# Nanobody mutations against a bacterial thioredoxin family protein

The target is a thioredoxin family protein from bacteria.

Target sequence: MTLSKSAIESPVTLVVYGREECHLCQNMIADLHELQGRLHFQIKLVDIDNDTELTARYGVRIPVLVVDGEEICHYHLNPIALDAYFARIR

Starting nanobody: QLQLVESGGGLVQAGGSMRLSCAASGFTSYDEIGWHRQAPGKQRELVAKIVYGDTDYDDSVKGRFTISRDNTKNTVYLQMNSLKVEDTAVYYCAAYVLTFKGNYTYWGQGTQVTVSS

Co-folded model of the target and the binder:
């Protein structure tokens, strides 16, 4: 049993790895904003070109959507995969 | 060109209603838009914000204020009901733009709301 109150309204942060001049990245961001109408989360954008390790890891696969260190999808938003994540953390 | 223009402020009696408008030229429907206010001698505070259909309100205005967006006019509204003298402030529209190169906040010029008893 738990005695703590669930008074924290900290939204989950979804991280998009990508770059500014990337059409797929902009499409994924637009799709994520539409989902904010029914899912409660914040979006963080990470420019992979600021870090050679990120560029090597993600460069040919951007945009990559990550939450809590778990890759949810890449190239295109997968709403089913994202919904499954939110169902797991309930 | 990115521009935020507030309108709709003025004088209103306590208990009355008023609607503020923010024309958000050059911003997308994906940009988060918020209303802030600054009363004399106080720090600017967040009142309400909207990103797409997700809204959030300061506790002092919940149930009395409603933020909404008309994407066809690229305009964000703040409907203020049951106004109190404590709501007297300059109201500012703000846009919060996320980019891979950084996050930026853009501000309008503000519109005065005065609530008389």
């Amino acid at each position: 049993m738990t005695l703590s109150k669930s008074a924290i309204e900290s939204p989950v942060t979804l991280v998009v790895y990508g770059r500014e001049e990337c059409h797929l990245c902009q499409n994924m961001i637009a799709d994520l904003h539409e989902l904010q109408g029914r899912l409660h989360f914040q979006i963080k954008l990470v420019d992979i070109d600021n870090d050679t390790e990120l560029t090597a890891r993600y460069g040919v696969r951007i945009p990559v959507l990550v939450v809590d260190g778990e890759e949810i999808c890449h190239y295109h938003l997968n709403p089913i995969a994202l919904d499954a994540y939110f169902a797991r953390i309930r | 060109q990115l521009q935020l223009v507030e309108s709709g402020g003025g004088l209103v009696q306590a208990g009355g209603s008023m609607r503020l408008s923010c024309a958000a030229s050059g911003f997308t429907s994906y940009d988060e838009i918020g209303w802030h206010r600054q009363a004399p001698g106080k720090q600017r505070e967040l009142v309400a914000k909207i990103v797409y259909g997700d809204t959030d309100y300061d506790d002092s205005v919940k149930g009395r204020f409603t933020i909404s967006r008309d994407n066809t006019k690229n305009t964000v509204y703040l409907q203020m009901n049951s106004l109190k003298v404590e709501d007297t402030a300059v109201y500012y529209c703000a846009a919060y733009v996320l980019t891979f190169k950084g996050n930026y906040t853009y501000w309008g010029q503000g519109t005065q709301v005065t609530v008389s008893s």

All structures and outcomes here are computed predictions, plausible but untested by experiment.

## Candidate 1: Y30D

Y30, in the binder's CDR1, rests against target helix residues A30 and H33, with a backbone hydrogen bond to H33. Aspartate here is predicted to impair binding. No reliable binding mode emerges, perhaps because a short, charged side chain cannot by itself replace the ring's packing.

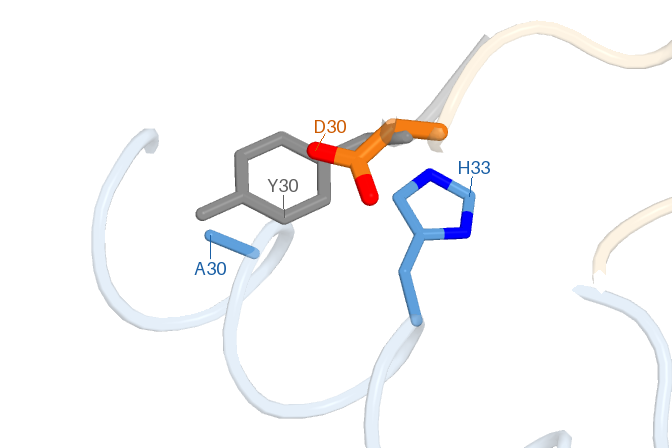
Y30D beside target A30 and H33, with the old side chain gray, the new one orange and target residues blue. In every panel, a dashed line is a polar contact in that particular model; the text goes by what most predictions agree on, which may be fewer bonds.

## Candidate 2: K49Y

K49 in CDR2 has no consistent target contact. Tyrosine is predicted to be tolerated, without displacing the parent sequence. The binder shifts: Y49 meets target L3 and S4 and hydrogen-bonds to the backbone of L3 and K5, while binder E32 reaches target T2. These additions bring no evident net benefit.

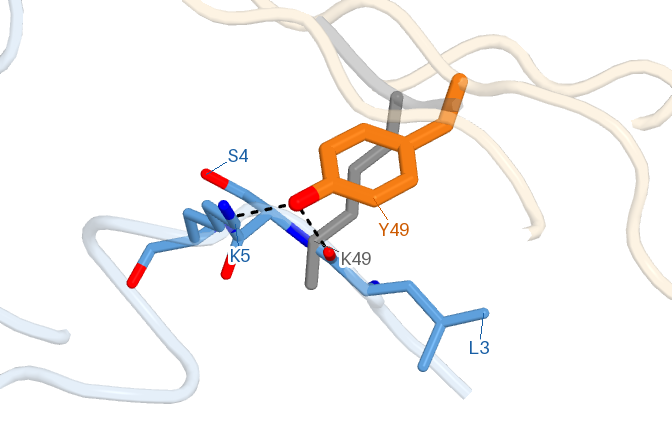
K49Y with target L3, S4 and K5.

## Candidate 3: V51I

V51 in CDR2 lies against target Q36. With isoleucine, the modelled interface is about as good, and the mutation is not kept. I51 contacts target H33 instead, apparently an even trade.

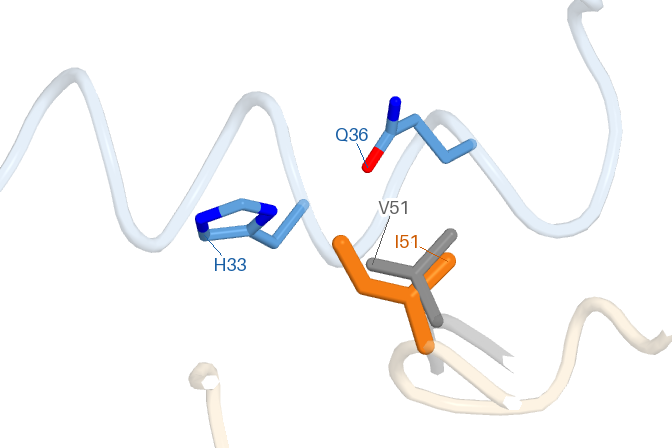
V51I with target H33 and Q36.

## Candidate 4: Y30N

Asparagine replaces the CDR1 tyrosine that covers target A30 and H33. The candidate is predicted to bind worse, and its placement is uncertain. Since asparagine is neutral, lost packing explains this result and Y30D better than charge does.

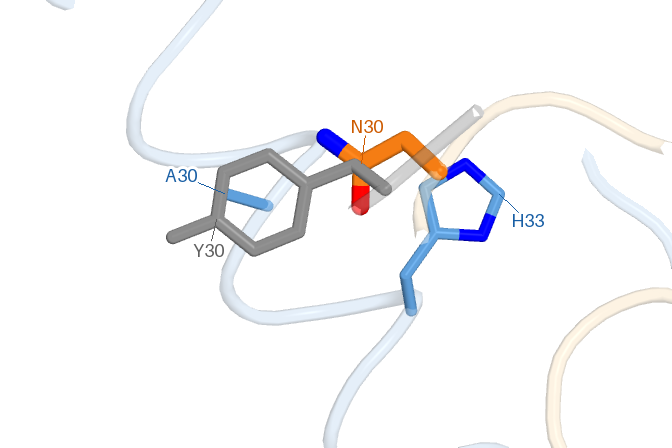
Y30N with target A30 and H33.

## Candidate 5: L98V

L98 in CDR3 makes a hydrophobic contact with I43 on a target strand. With valine, the modelled interface deteriorates. New contacts cannot be assigned, but valine may be too short to reach the strand.

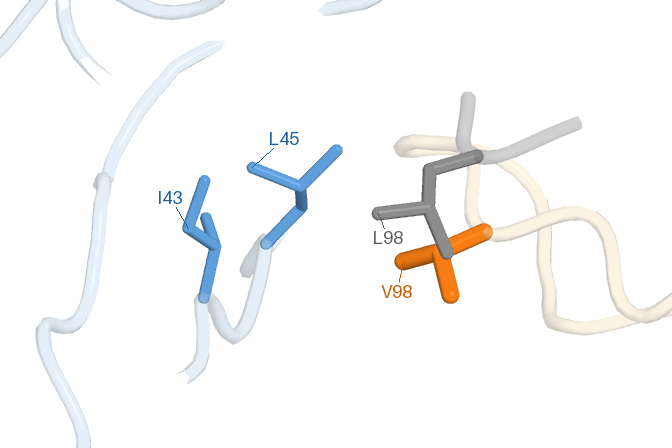
L98V with target I43 and L45.

## Candidate 6: Y30F + Y52F + F100L

Binder Y30 touches target A30 and H33, and Y52 in CDR2 touches H33 and E34. F100 in CDR3 fills a target pocket formed by V16, G18, R19, E20, C25, I29, L45, V46 and D47, with a backbone hydrogen bond to E20. The combination is predicted to be damaging and yields no dependable complex. Either the lost tyrosine hydroxyls or the smaller pocket residue could be responsible.

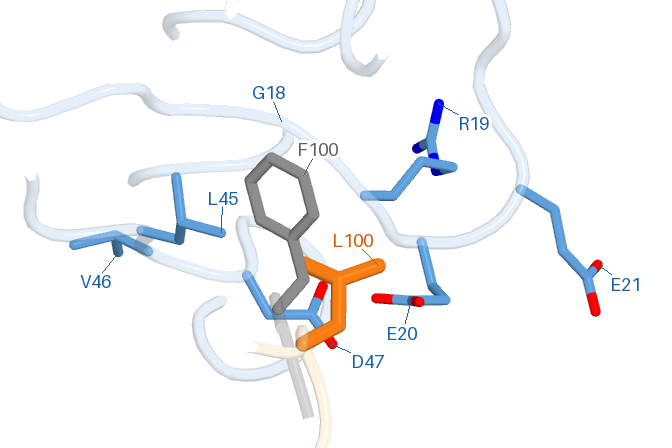
F100L overlaid on the parent pose, near target residues including E20, L45 and D47.

## Candidate 7: Y30D + D54Y + K101H

Binder Y30 contacts target A30 and H33, and D54 in CDR2 hydrogen-bonds to target H40. K101 in CDR3 lies along target E20 and forms a salt bridge with D47. Predicted binding is essentially unchanged, so the parent sequence stays.

In a shifted pose, D30 only grazes target H33, Y54 covers H33 and E34, and binder Y52 loses E34. Binder D56 takes over the bond to H40, while H101 keeps the E20 contact and hydrogen-bonds to D47. The new ring against the helix may offset the loss of Y30.

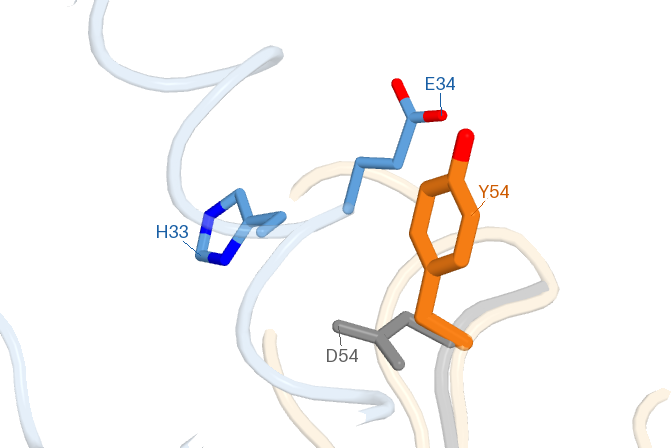
D54Y with target H33 and E34, the parent binder overlaid on the new pose.

## Candidate 8: D54N + T99D + F100V

Binder D54 bonds to target H40, T99 in CDR3 brushes target E20 and L45, and F100 occupies the pocket. These mutations are predicted to diminish binding, leaving no clear docking geometry. Valine may underfill the pocket, and D99 may repel target E20, but neither effect is isolated.

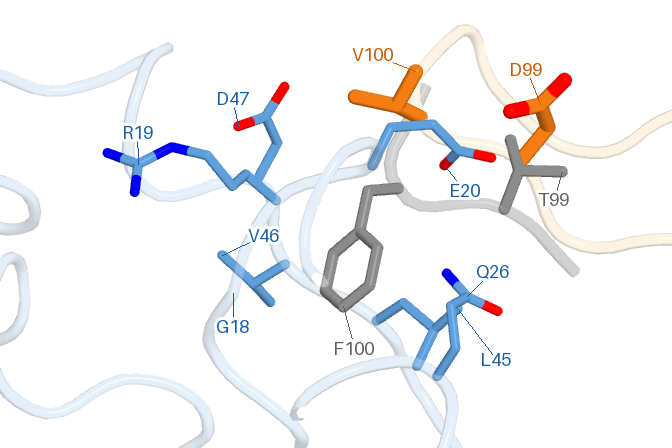
F100V and T99D overlaid on the parent pose, near target E20, L45 and D47.

## Candidate 9: G53Q + D54S + F100I

In CDR2, G53 skims target G37 and D54 bonds to target H40, while binder F100 sits in the pocket. The modelled interface deteriorates, and the binder cannot be placed reliably. Branched isoleucine may be a poor substitute for a flat ring, although the CDR2 mutations could contribute.

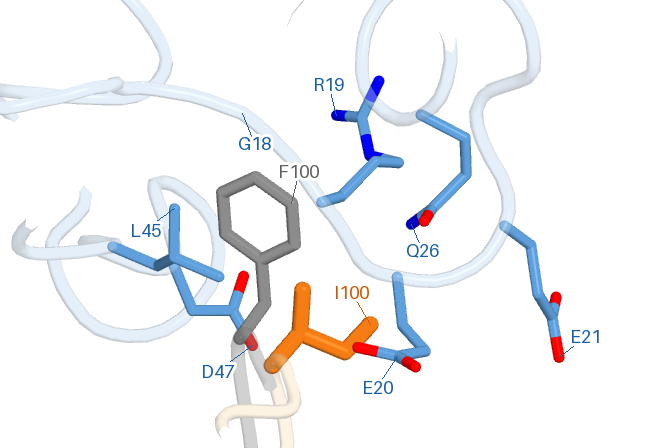
F100I overlaid on the parent pose, near target G18, E20 and L45.

## Candidate 10: V51L

Leucine replaces the CDR2 valine beside target Q36. It is predicted to be tolerated but is not carried forward. L51 makes only glancing contact with target H33 and Q36, suggesting that packing here contributes little.

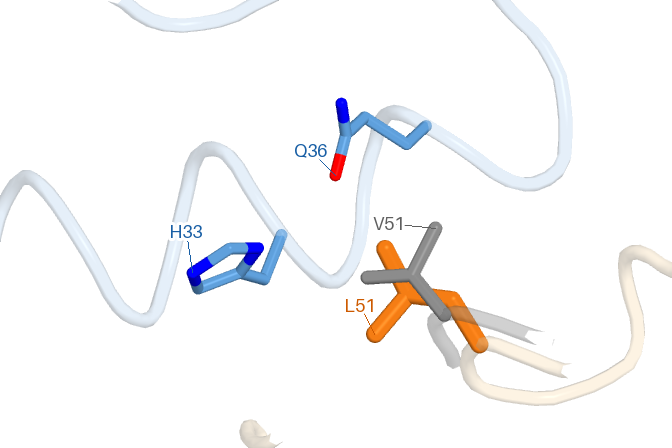
V51L with target H33 and Q36.

## Candidate 11: L98F + F100Y + K101R

In CDR3, L98 touches target I43, F100 fills the pocket, and K101 engages target E20 and D47. This candidate is predicted to bind worse, with no trustworthy contacts to inspect. The mutations are chemically conservative, but all add bulk and may crowd the site.

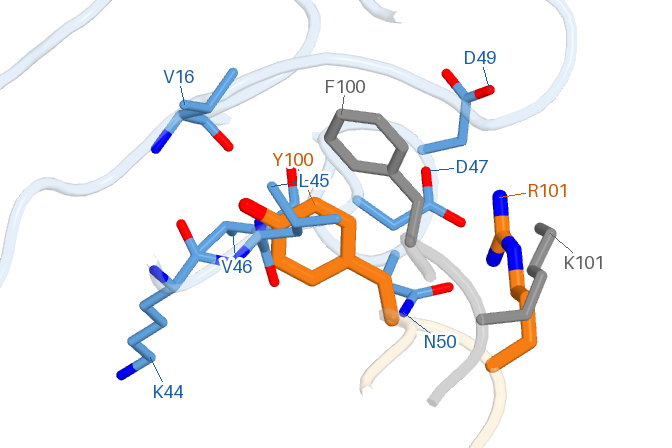
F100Y and K101R overlaid on the parent pose, near target V16, L45 and D47.

## Candidate 12: T99Y + F100H + K101L

Binder T99 lightly touches target E20 and L45, next to F100 in the pocket and K101 paired with target D47. The set is predicted to impair binding. No convincing arrangement results, possibly because histidine makes the pocket residue more polar and leucine cannot form the salt bridge.

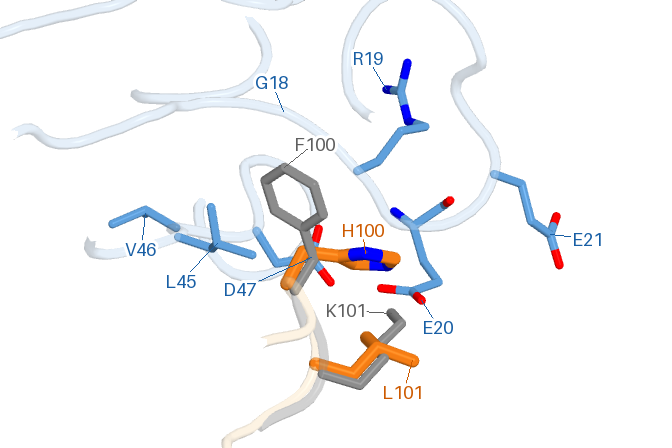
F100H and K101L overlaid on the parent pose, near target R19, E20 and D47.

## Candidate 13: Y52H

Y52 in CDR2 leans on target H33 and E34. Histidine is predicted to be damaging and leaves the pose unresolved. Its smaller, more polar ring probably covers the helix less well.

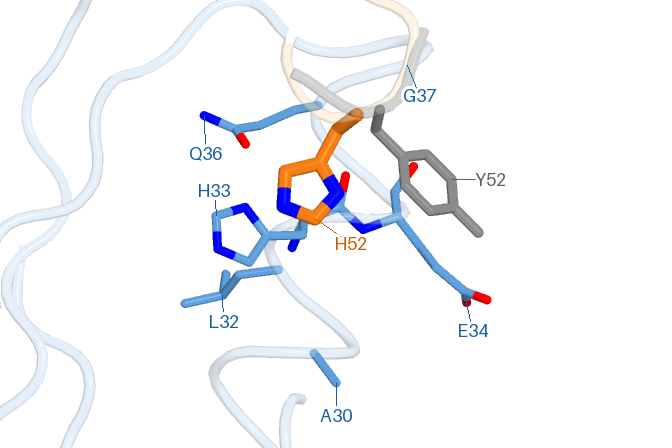
Y52H overlaid on the parent pose, near target H33, E34 and Q36.

## Candidate 14: F100L

Binder F100, surrounded by target residues including V16, I29 and L45, now changes alone. Leucine is predicted to diminish binding, and no well-defined complex forms in the model. Hydrophobicity alone seems insufficient: the pocket probably needs the phenyl ring's size and shape.

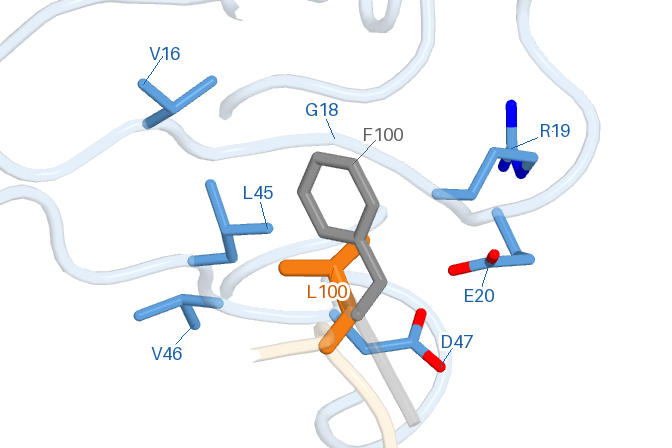
F100L overlaid on the parent pose, near target V16, E20 and L45.

## Candidate 15: V51Q + Y52H + F100N

Binder V51 contacts target Q36, Y52 contacts H33 and E34, and F100 holds the pocket. The modelled interface deteriorates, with the binder's position left in doubt. Y52H is already unfavorable alone, and small, polar asparagine is unlikely to suit the pocket.

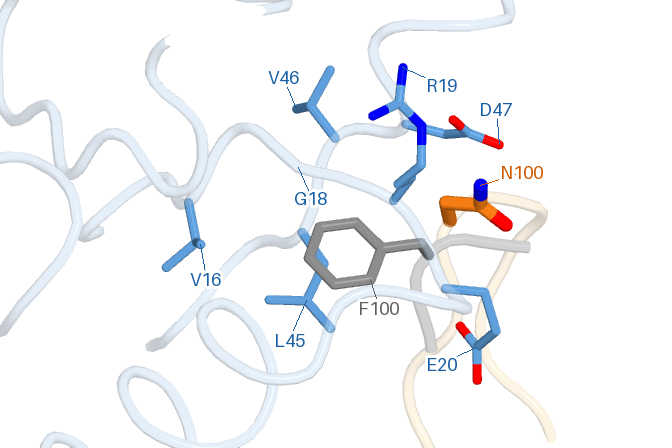
F100N overlaid on the parent pose, near target V16, G18 and L45.

## Candidate 16: Y96L

Y96 in CDR3 makes no lasting target contact. Leucine is predicted to boost binding greatly, and this candidate becomes the parent sequence.

L96 has no stable target contact either. However, binder Y52 gains packing against target Q36 and G37, and binder D54 forms a backbone-to-backbone hydrogen bond with Q36. The effect appears indirect, perhaps through altered loop seating, but the contacts do not establish a mechanism.

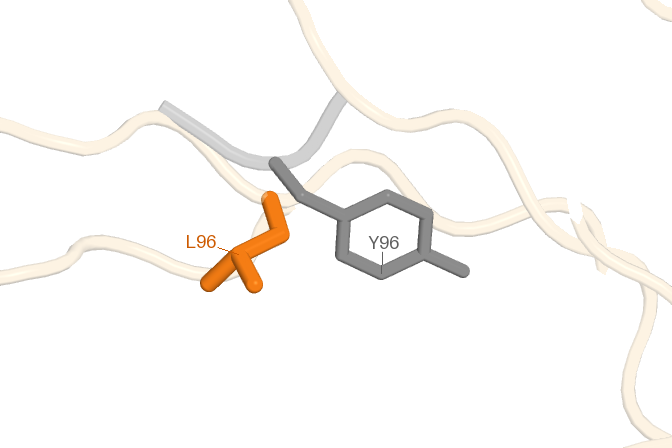
Y96L, with no target residue close enough to show.

## Candidate 17: K49L + Y52N + G53S

In the new parent sequence, K49 grazes target Q42, G53 skims target Q36 and G37, and Y52 spans target H33, E34, Q36 and G37. The candidate is predicted to bind far worse and is dropped.

The binder moves. L49 meets target L3, N52 hydrogen-bonds to the backbone of H33, and S53 has no steady partner. Binder Y30 loses the packing and hydrogen bond it had with target E34, and V51 loses Q36. Removing the Y52 ring is a plausible cause, consistent with Y52H, though not isolated here.

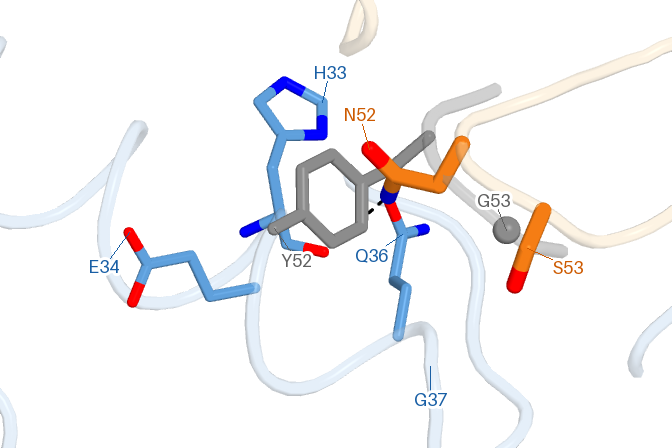
Y52N and G53S with target H33, E34, Q36 and G37.

## Candidate 18: Y30I + K49Y + V51K

Binder Y30 contacts target A30, H33 and E34, hydrogen-bonding to the latter two. K49 grazes target Q42, and V51 lies against target Q36. Together the mutations are predicted to improve binding, and all are kept.

The pose shifts: I30 only brushes target H33, Y49 rests on L3, and K51 has no persistent contact. Binder D31 gains a hydrogen bond to H33. Binder Y52 leaves target H33, E34 and Q36 to contact P11 and hydrogen-bond to Q42. The gain may come from this rearrangement, and no single mutation can be credited; K49Y alone is neutral in the starting sequence.

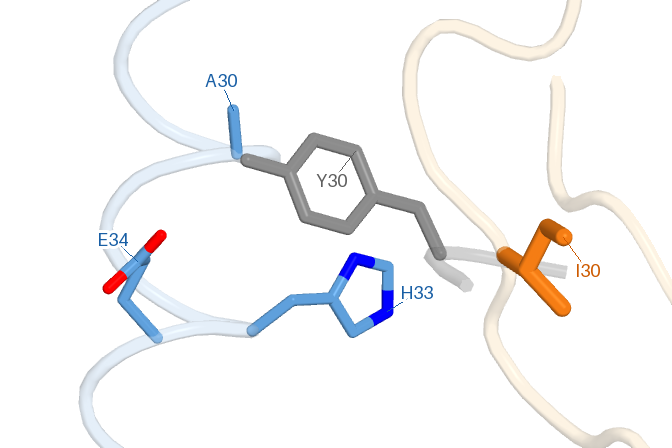
Y30I with target A30, H33 and E34.

## Y30I + K49Y + V51K + Y96L

Candidate 18 is the best design overall and is predicted to bind far better than the starting nanobody.

Final sequence: QLQLVESGGGLVQAGGSMRLSCAASGFTSIDEIGWHRQAPGKQRELVAYIKYGDTDYDDSVKGRFTISRDNTKNTVYLQMNSLKVEDTAVYYCAALVLTFKGNYTYWGQGTQVTVSS

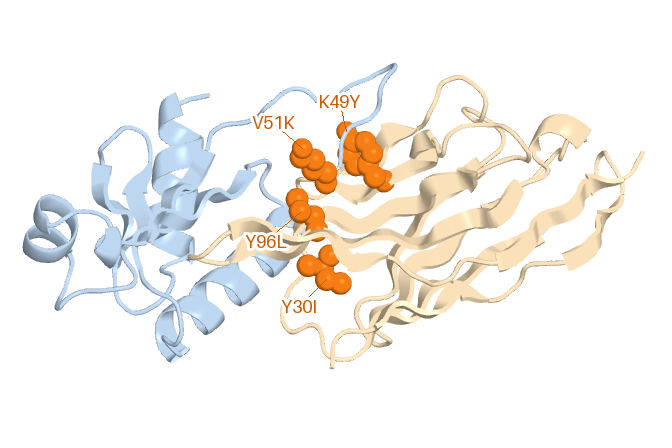
The final complex, with the target pale blue, the binder pale orange and side chains that differ from the start as orange spheres.

The predictions favor a CDR3 anchor: phenylalanine at 100 in the pocket, leucine at 98 against target I43 and L45, and a partner for target D47 at 101, here lysine. Leucine is strongly preferred to tyrosine at binder position 96, despite making no steady target contact.

In CDR2, they favor tyrosine at 52, which in the final model engages target P11, H40 and Q42, with binder D54 also against H40. Binder Y49 and framework L46 cover target L3, and L46 also reaches T2. Position 51 is permissive. In CDR1, the small polar residues S29 and D31 hydrogen-bond to target H33.

The predictions argue against shortening binder L98, putting smaller polar residues at 52, or replacing F100, since every candidate that does so fares worse. They also disfavor small polar replacements for Y30 alone: that ring proves dispensable only alongside other mutations and a shifted pose.